# Substitutions in a minibinder against a Pseudomonas CdiI protein

The target is a CdiI immunity protein domain-containing protein from Pseudomonas.

Target sequence: MKPKPSMMPLIGLLFVFNIENVCDERREEVIVSKNINIDSELSELFDILLRPEFLRYPLGAQDKYIETINYYLEVGDAFDDLFEDMDTYFDQEIHDQRHFMEVLLSCLKRYQSESAPEF

Starting binder sequence: SASLEEVKREVKVVKGKPKASSKELKKLYKGLLNHYYRAKRSGEGMAEVKRLLYELLRVAERSGDRKAAELIERLYNRIQ

Predicted structure:
Amino acid sequence: MKPKPSMMPLIGLLFVFNIENVCDERREEVIVSKNINIDSELSELFDILLRPEFLRYPLGAQDKYIETINYYLEVGDAFDDLFEDMDTYFDQEIHDQRHFMEVLLSCLKRYQSESAPEF
Amino acid sequence: SASLEEVKREVKVVKGKPKASSKELKKLYKGLLNHYYRAKRSGEGMAEVKRLLYELLRVAERSGDRKAAELIERLYNRIQ
């Protein structure tokens, strides 16, 4: 039996949105201006703020993030442990935490696909 | 997102308490941050945003919430 992956790295992945992450006014304005409960706006927010940082990780770490999100979605996790103590810049509450993570997973897979080296 | 009038009413509520929770403080900080950017774009309302930030800062300090106080003060100090 394989051990279940730790959810702790997901806190780090999403730290860009944490209110304790000191960032410049431009980044703050981008975050607060998006409605995170509208898929296209949420995806745009990930593209702007998450994609560059995610793609700087080694591919093994990228794969681990994707594997972890997929595991917890498959087992039916609500992600309450992830979001319970997460204080974000988001102007709105996350209406559907599982859907938020589904959009995130879709974005991360797309970033990998778009950045894959040619062989 | 809450209107500035709604944020003002909620600040008044927490001012009336001996202590505000971290969650209450951060919710109101997020509301005032949004209105800071609206006021910056419109050129109107910044004096009210600054006043509400000061009031919220005093609540955060009274509540012993140093992290919230630092966030609120950082934004307050951006406004001249």

All structures and binding outcomes described here are computational predictions, not measurements.

## Y29T and Y36R

With Y29T and Y36R, predicted affinity is far lower than for the starting design, which remains the running best. Originally, binder Tyr29 packs against target Ile19, and binder Tyr36 hydrogen-bonds to target Glu25. The variant yields no reliable bound structure, so its contacts are unknown, and neither substitution can be singled out.

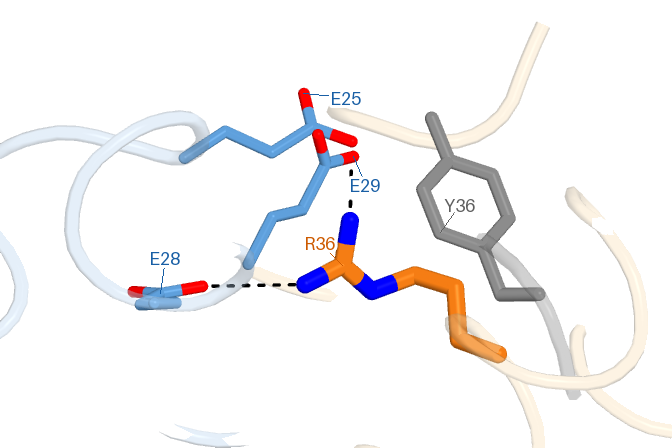
Y36R near target Glu25, Glu28 and Glu29, with the old side chain gray, the new one orange and target residues blue. Dashes in these pictures mark polar contacts in a single prediction; the description keeps to bonds found in a majority of the models.

## K26F and Y37F

Combining K26F and Y37F gives higher predicted affinity, and this variant becomes the running best. On the binder's second helix, Phe26 gives up lysine's salt bridge to target Asp87 but still packs there and also reaches Ile19. Binder Phe37 loses tyrosine's hydrogen bonds to target Glu28 and the Glu25 backbone, keeps its packing against Glu25, Glu28 and Glu29, and adds Val32. Both substitutions trade polar interactions for hydrophobic contact, a plausible source of their joint gain.

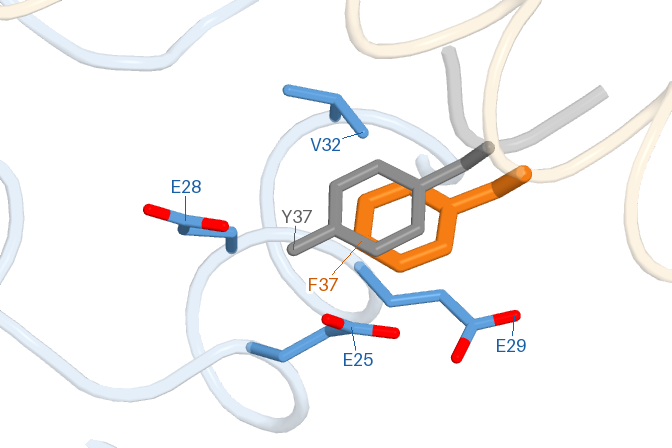
Y37F with target Glu25, Glu28, Glu29 and Val32.

## K23Y and K30A

Predicted affinity is lower with K23Y and K30A, and neither is kept. Binder position 23 exchanges a salt bridge with target Asp87 for a hydrogen bond and packing with Glu93. Binder Lys30 hydrogen-bonds to the target backbone at Thr88 and Phe90 and packs against Tyr89 and Phe90, whereas alanine touches only Asp91. Poorer coverage of this loop may contribute.

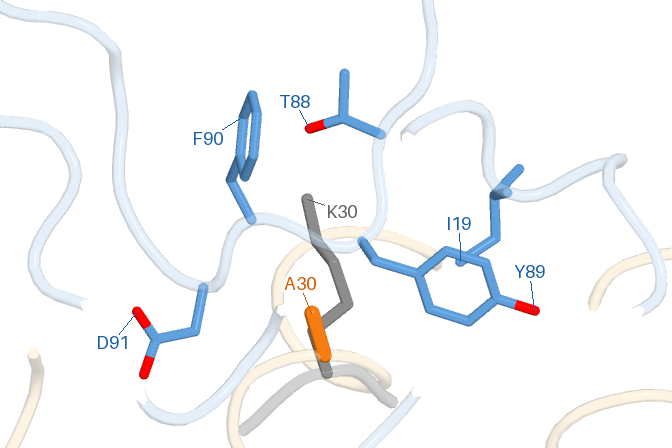
K30A with target Ile19, Thr88, Tyr89, Phe90 and Asp91.

## K30N

K30N alone leaves predicted affinity far below the running best. Binder Asn30 reproduces lysine's hydrogen bonds and packing on the target's Thr88–Phe90 loop, so the contacts do not explain the drop. Asparagine's shorter, polar side chain and weaker preference for helices are possible causes.

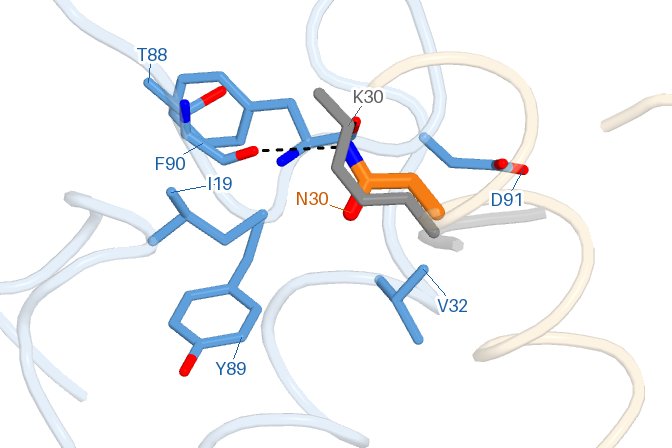
K30N with target Ile19, Val32, Thr88, Tyr89, Phe90 and Asp91.

## G31W

The G31W variant has lower predicted affinity and is set aside. Binder Gly31 only grazes target Asp91, to which tryptophan forms a hydrogen bond. However, neighbouring binder Lys30 stops packing against target Phe90, suggesting that the bulky ring disturbs the fit along the loop.

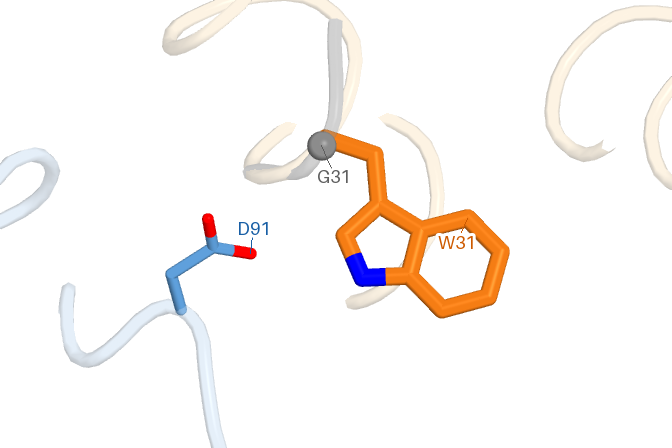
G31W beside target Asp91.

## Y29W and F37Y

Together, Y29W and F37Y lower predicted affinity. Binder Trp29 retains target Ile19 and adds Tyr89, while binder Tyr37 restores the hydrogen bonds to target Glu25 and Glu28. Elsewhere, binder Lys30, Tyr36 and Lys67 lose interactions with target Thr88, Glu25 and Glu20, respectively. These losses may outweigh the local gains, and the running best stands.

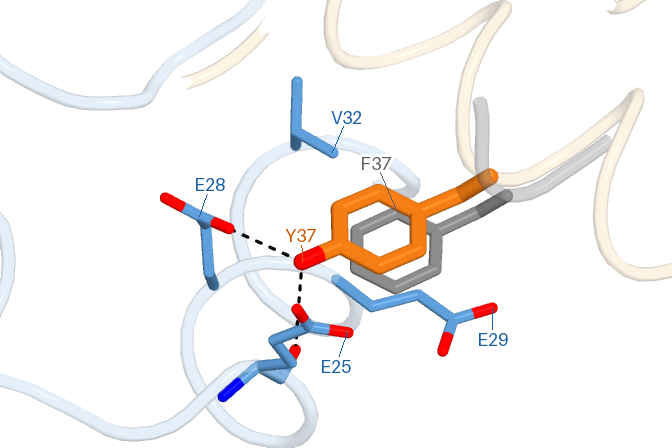
F37Y with target Glu25, Glu28, Glu29 and Val32.

## N34D

For N34D, predicted affinity is far lower. Binder Asn34 hydrogen-bonds to target Asp91 and the Val32 backbone. Aspartate still packs against Val32, but it has no side-chain hydrogen-bond donor and brings a negative charge close to Asp91. Repulsion is a likely reason for so large a penalty from so similar a shape.

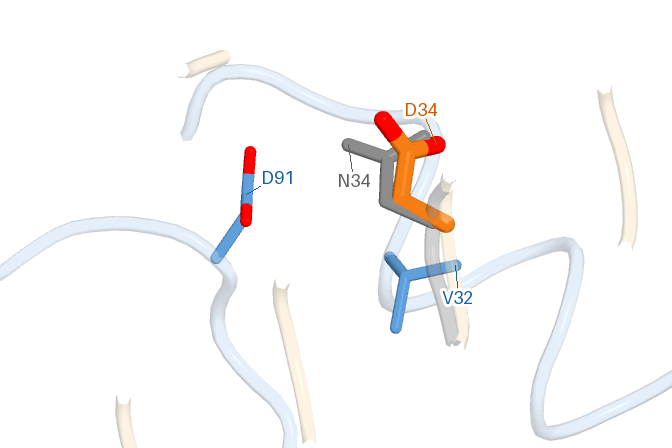
N34D with target Val32 and Asp91.

## S1H

S1H also gives lower predicted affinity than the running best. At the binder's N-terminus, serine only brushes target Asp91 and Gln92, while histidine packs against Asp91 and hydrogen-bonds to it. These added contacts leave the decline unexplained.

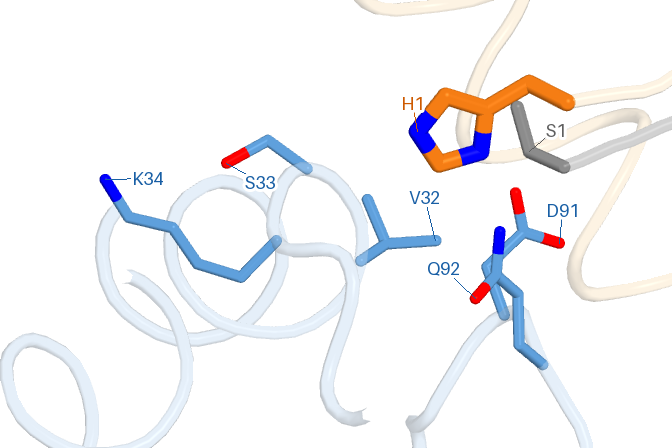
S1H with target Val32, Ser33, Lys34, Asp91 and Gln92.

## S22Q and F26Y

Predicted affinity is higher with S22Q and F26Y, and both are carried into the new running best. Binder Ser22 has no persistent target contact, and glutamine just reaches target Asp87. Binder Tyr26 packs against target Ile19 and Asp87 as phenylalanine does. A hydroxyl may suit these partly acidic surroundings, but the contacts change too little to explain or apportion the gain.

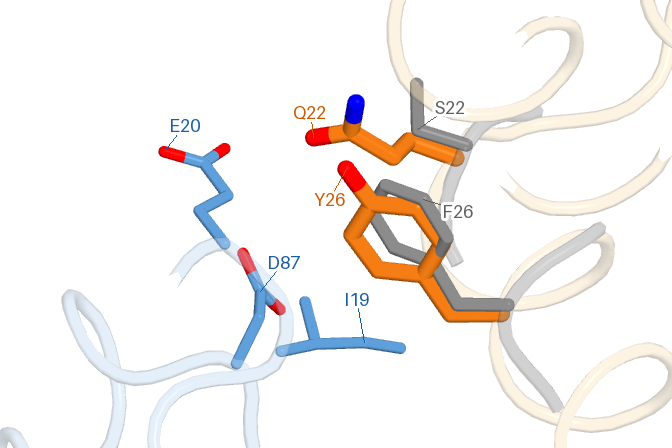
F26Y and S22Q with target Ile19, Glu20 and Asp87.

## K23P and R78I

The pair K23P and R78I makes predicted affinity far lower, with no dependable binding arrangement. Binder Lys23 has no lasting target contact in the running best, but proline could distort its helix. On the binder's fourth helix, isoleucine cannot replace the salt bridges from Arg78 to target Glu25 and Glu28. Either change could be responsible.

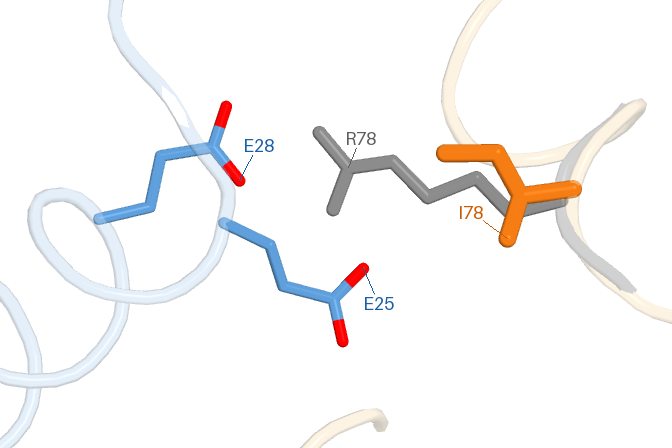
R78I with target Glu25 and Glu28, the variant superimposed on the earlier design's pose.

## K23F and G31Y

With K23F and G31Y, predicted affinity is lower. Binder Phe23 makes glancing contact with target Glu93, where lysine makes no stable contact, and binder Tyr31 packs against target Asp91, which glycine scarcely meets. As with G31W, aromatic bulk seems poorly suited to this acidic stretch, although the two substitutions are not separated here.

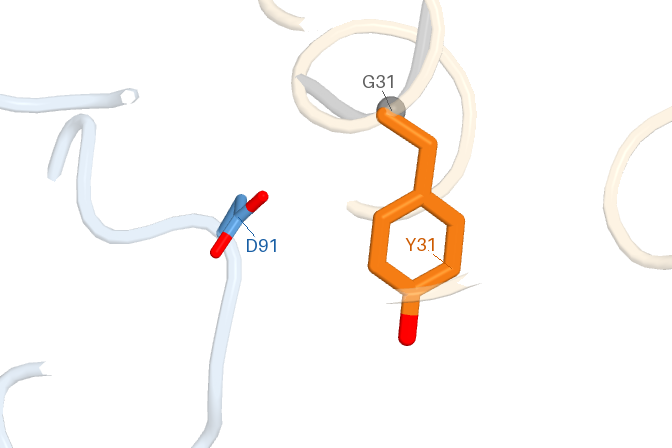
G31Y beside target Asp91.

## F37Y and R41E

Predicted affinity falls far below the running best with F37Y and R41E. Binder Tyr37 regains hydrogen bonds to target Glu25 and Glu28 but no longer packs against Glu25 or Val32, and binder Tyr36 loses its hold on Glu25. Binder Glu41 makes no sustained contact in place of arginine's salt bridge to target Glu29. Charge reversal beside an acidic helix probably contributes, though it is not tested alone.

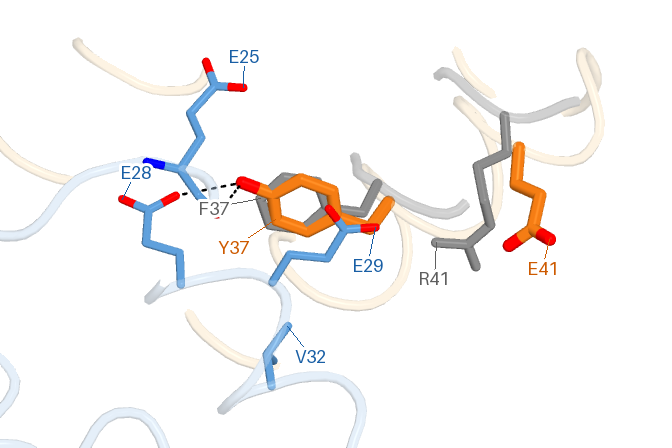
F37Y and R41E with target Glu25, Glu28, Glu29 and Val32.

## L71F

Introducing L71F lowers predicted affinity. Leu71, on the binder's fourth helix, packs against target Ile19, while phenylalanine only skims Ile19 and Glu20. The rigid ring appears to fit less well than the branched side chain, and leucine stays.

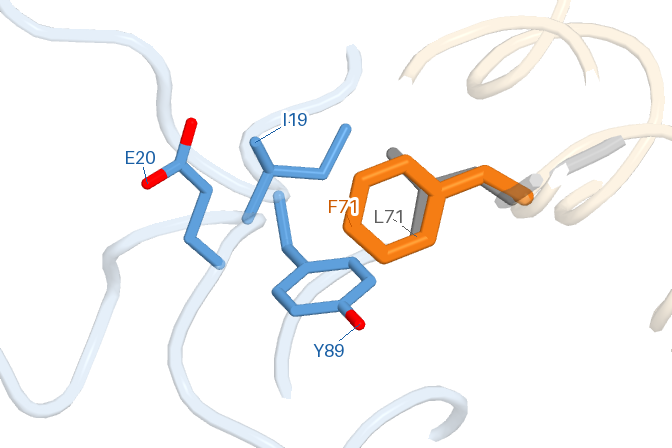
L71F with target Ile19, Glu20 and Tyr89.

## K30L

K30L yields higher predicted affinity and becomes the running best. Binder Leu30 forgoes lysine's hydrogen bonds to the target backbone at Thr88 and Phe90 and its packing on Tyr89, but keeps Ile19 and Phe90 and adds Val32 and Asp91. Given the alanine and asparagine variants, this site seems to favor a substantial nonpolar side chain over backbone hydrogen bonds.

Nearby contacts shift too. Binder Gln22 now packs on target Thr88, binder Lys23 pairs with target Glu93, and binder Tyr26 moves from target Asp87 to Glu20. Binder Leu33 leaves target Tyr89, and binder Asn34 loses its hydrogen bond to target Asp91.

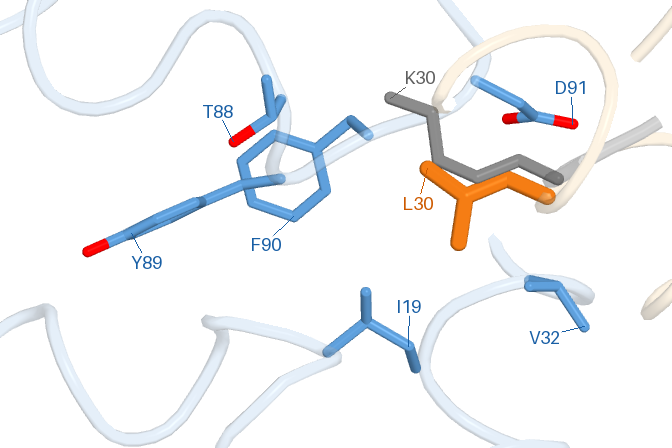
K30L with target Ile19, Val32, Thr88, Tyr89, Phe90 and Asp91.

## L33V and R78Q

For L33V with R78Q, predicted affinity is far lower, and the binder cannot be placed reliably. In the running best, binder Leu33 packs against target Ile19, Glu28 and Val32, and binder Arg78 forms salt bridges with target Glu25 and Glu28. Valine's shorter reach, glutamine's lack of charge, or both may be the cause.

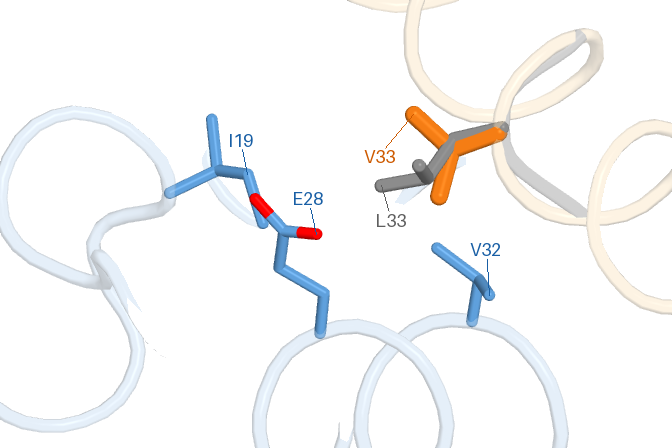
L33V with target Ile19, Glu28 and Val32, the variant superimposed on the earlier design's pose.

## K27N and F37N

K27N and F37N together give far lower predicted affinity and no well-defined complex. Binder Lys27 otherwise packs on target Asp91 and pairs with Glu93, while binder Phe37 covers target Glu25, Glu28, Glu29 and Val32. Asparagine supplies neither the charge of the first nor the broad nonpolar face of the second, so both losses may matter.

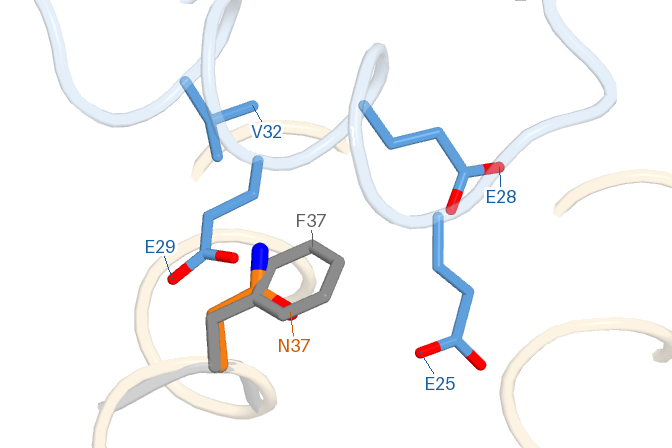
F37N with target Glu25, Glu28, Glu29 and Val32, the variant superimposed on the earlier design's pose.

## E44K and R74V

Predicted affinity is far lower with E44K and R74V, and the mode of binding is uncertain. Neither binder Glu44, in a loop, nor binder Arg74, in the fourth helix, contacts the target consistently in the running best. Direct contacts therefore offer no explanation, although an effect on the binder's fold is possible.

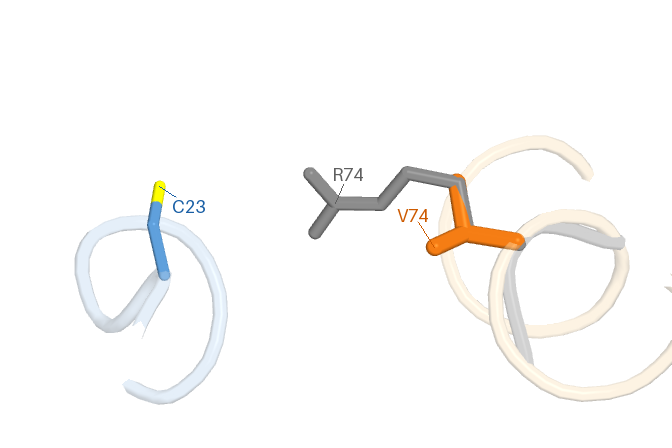
R74V with target Cys23, the variant superimposed on the earlier design's pose.

## The final design and the target's preferences

The best design overall carries S22Q, K26Y, K30L and Y37F. Its predicted affinity is far higher than that of the starting design, and its interface is modelled with confidence.

Final binder sequence: SASLEEVKREVKVVKGKPKASQKELYKLYLGLLNHYFRAKRSGEGMAEVKRLLYELLRVAERSGDRKAAELIERLYNRIQ

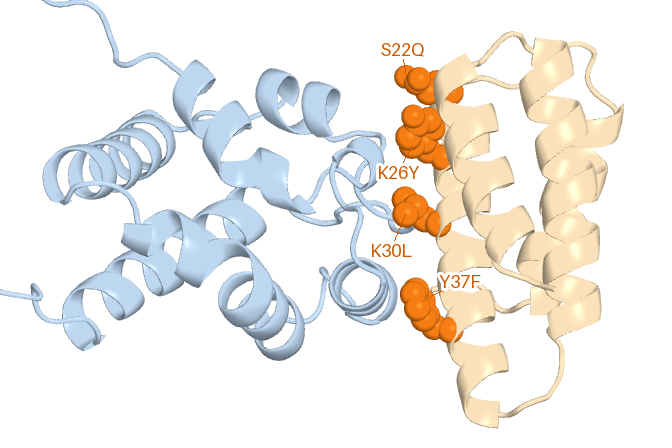
The final complex, with the target pale blue, the binder pale orange and side chains that differ from the start shown as orange spheres.

The predictions favor a hydrophobic face on the binder's second helix, covering target Ile19, Val32 and Phe90. Binder Tyr26, Tyr29, Leu30, Leu33 and Phe37 form this face, with Tyr26 also hydrogen-bonding to target Glu20. Leucine has the clearest support at binder position 30, and it also outperforms phenylalanine at 71. Phenylalanine appears preferable at 37, although that position only ever changes alongside another.

Around this face, the modelled interface matches target acids with positive charges and hydrogen-bond donors. Binder Tyr36, Lys40 and Arg78 engage target Glu25, with Arg78 also reaching Glu28. Binder Arg41 pairs with target Glu29, and binder Lys23 and Lys27 with target Glu93.

The predictions disfavor acidic side chains at binder position 34 and probably 41, large aromatics at 31, short side chains at 30, and probably the loss of Arg78. An added hydrogen bond is no guarantee of higher predicted affinity: what this target appears to reward is well-fitted nonpolar packing bordered by complementary charge.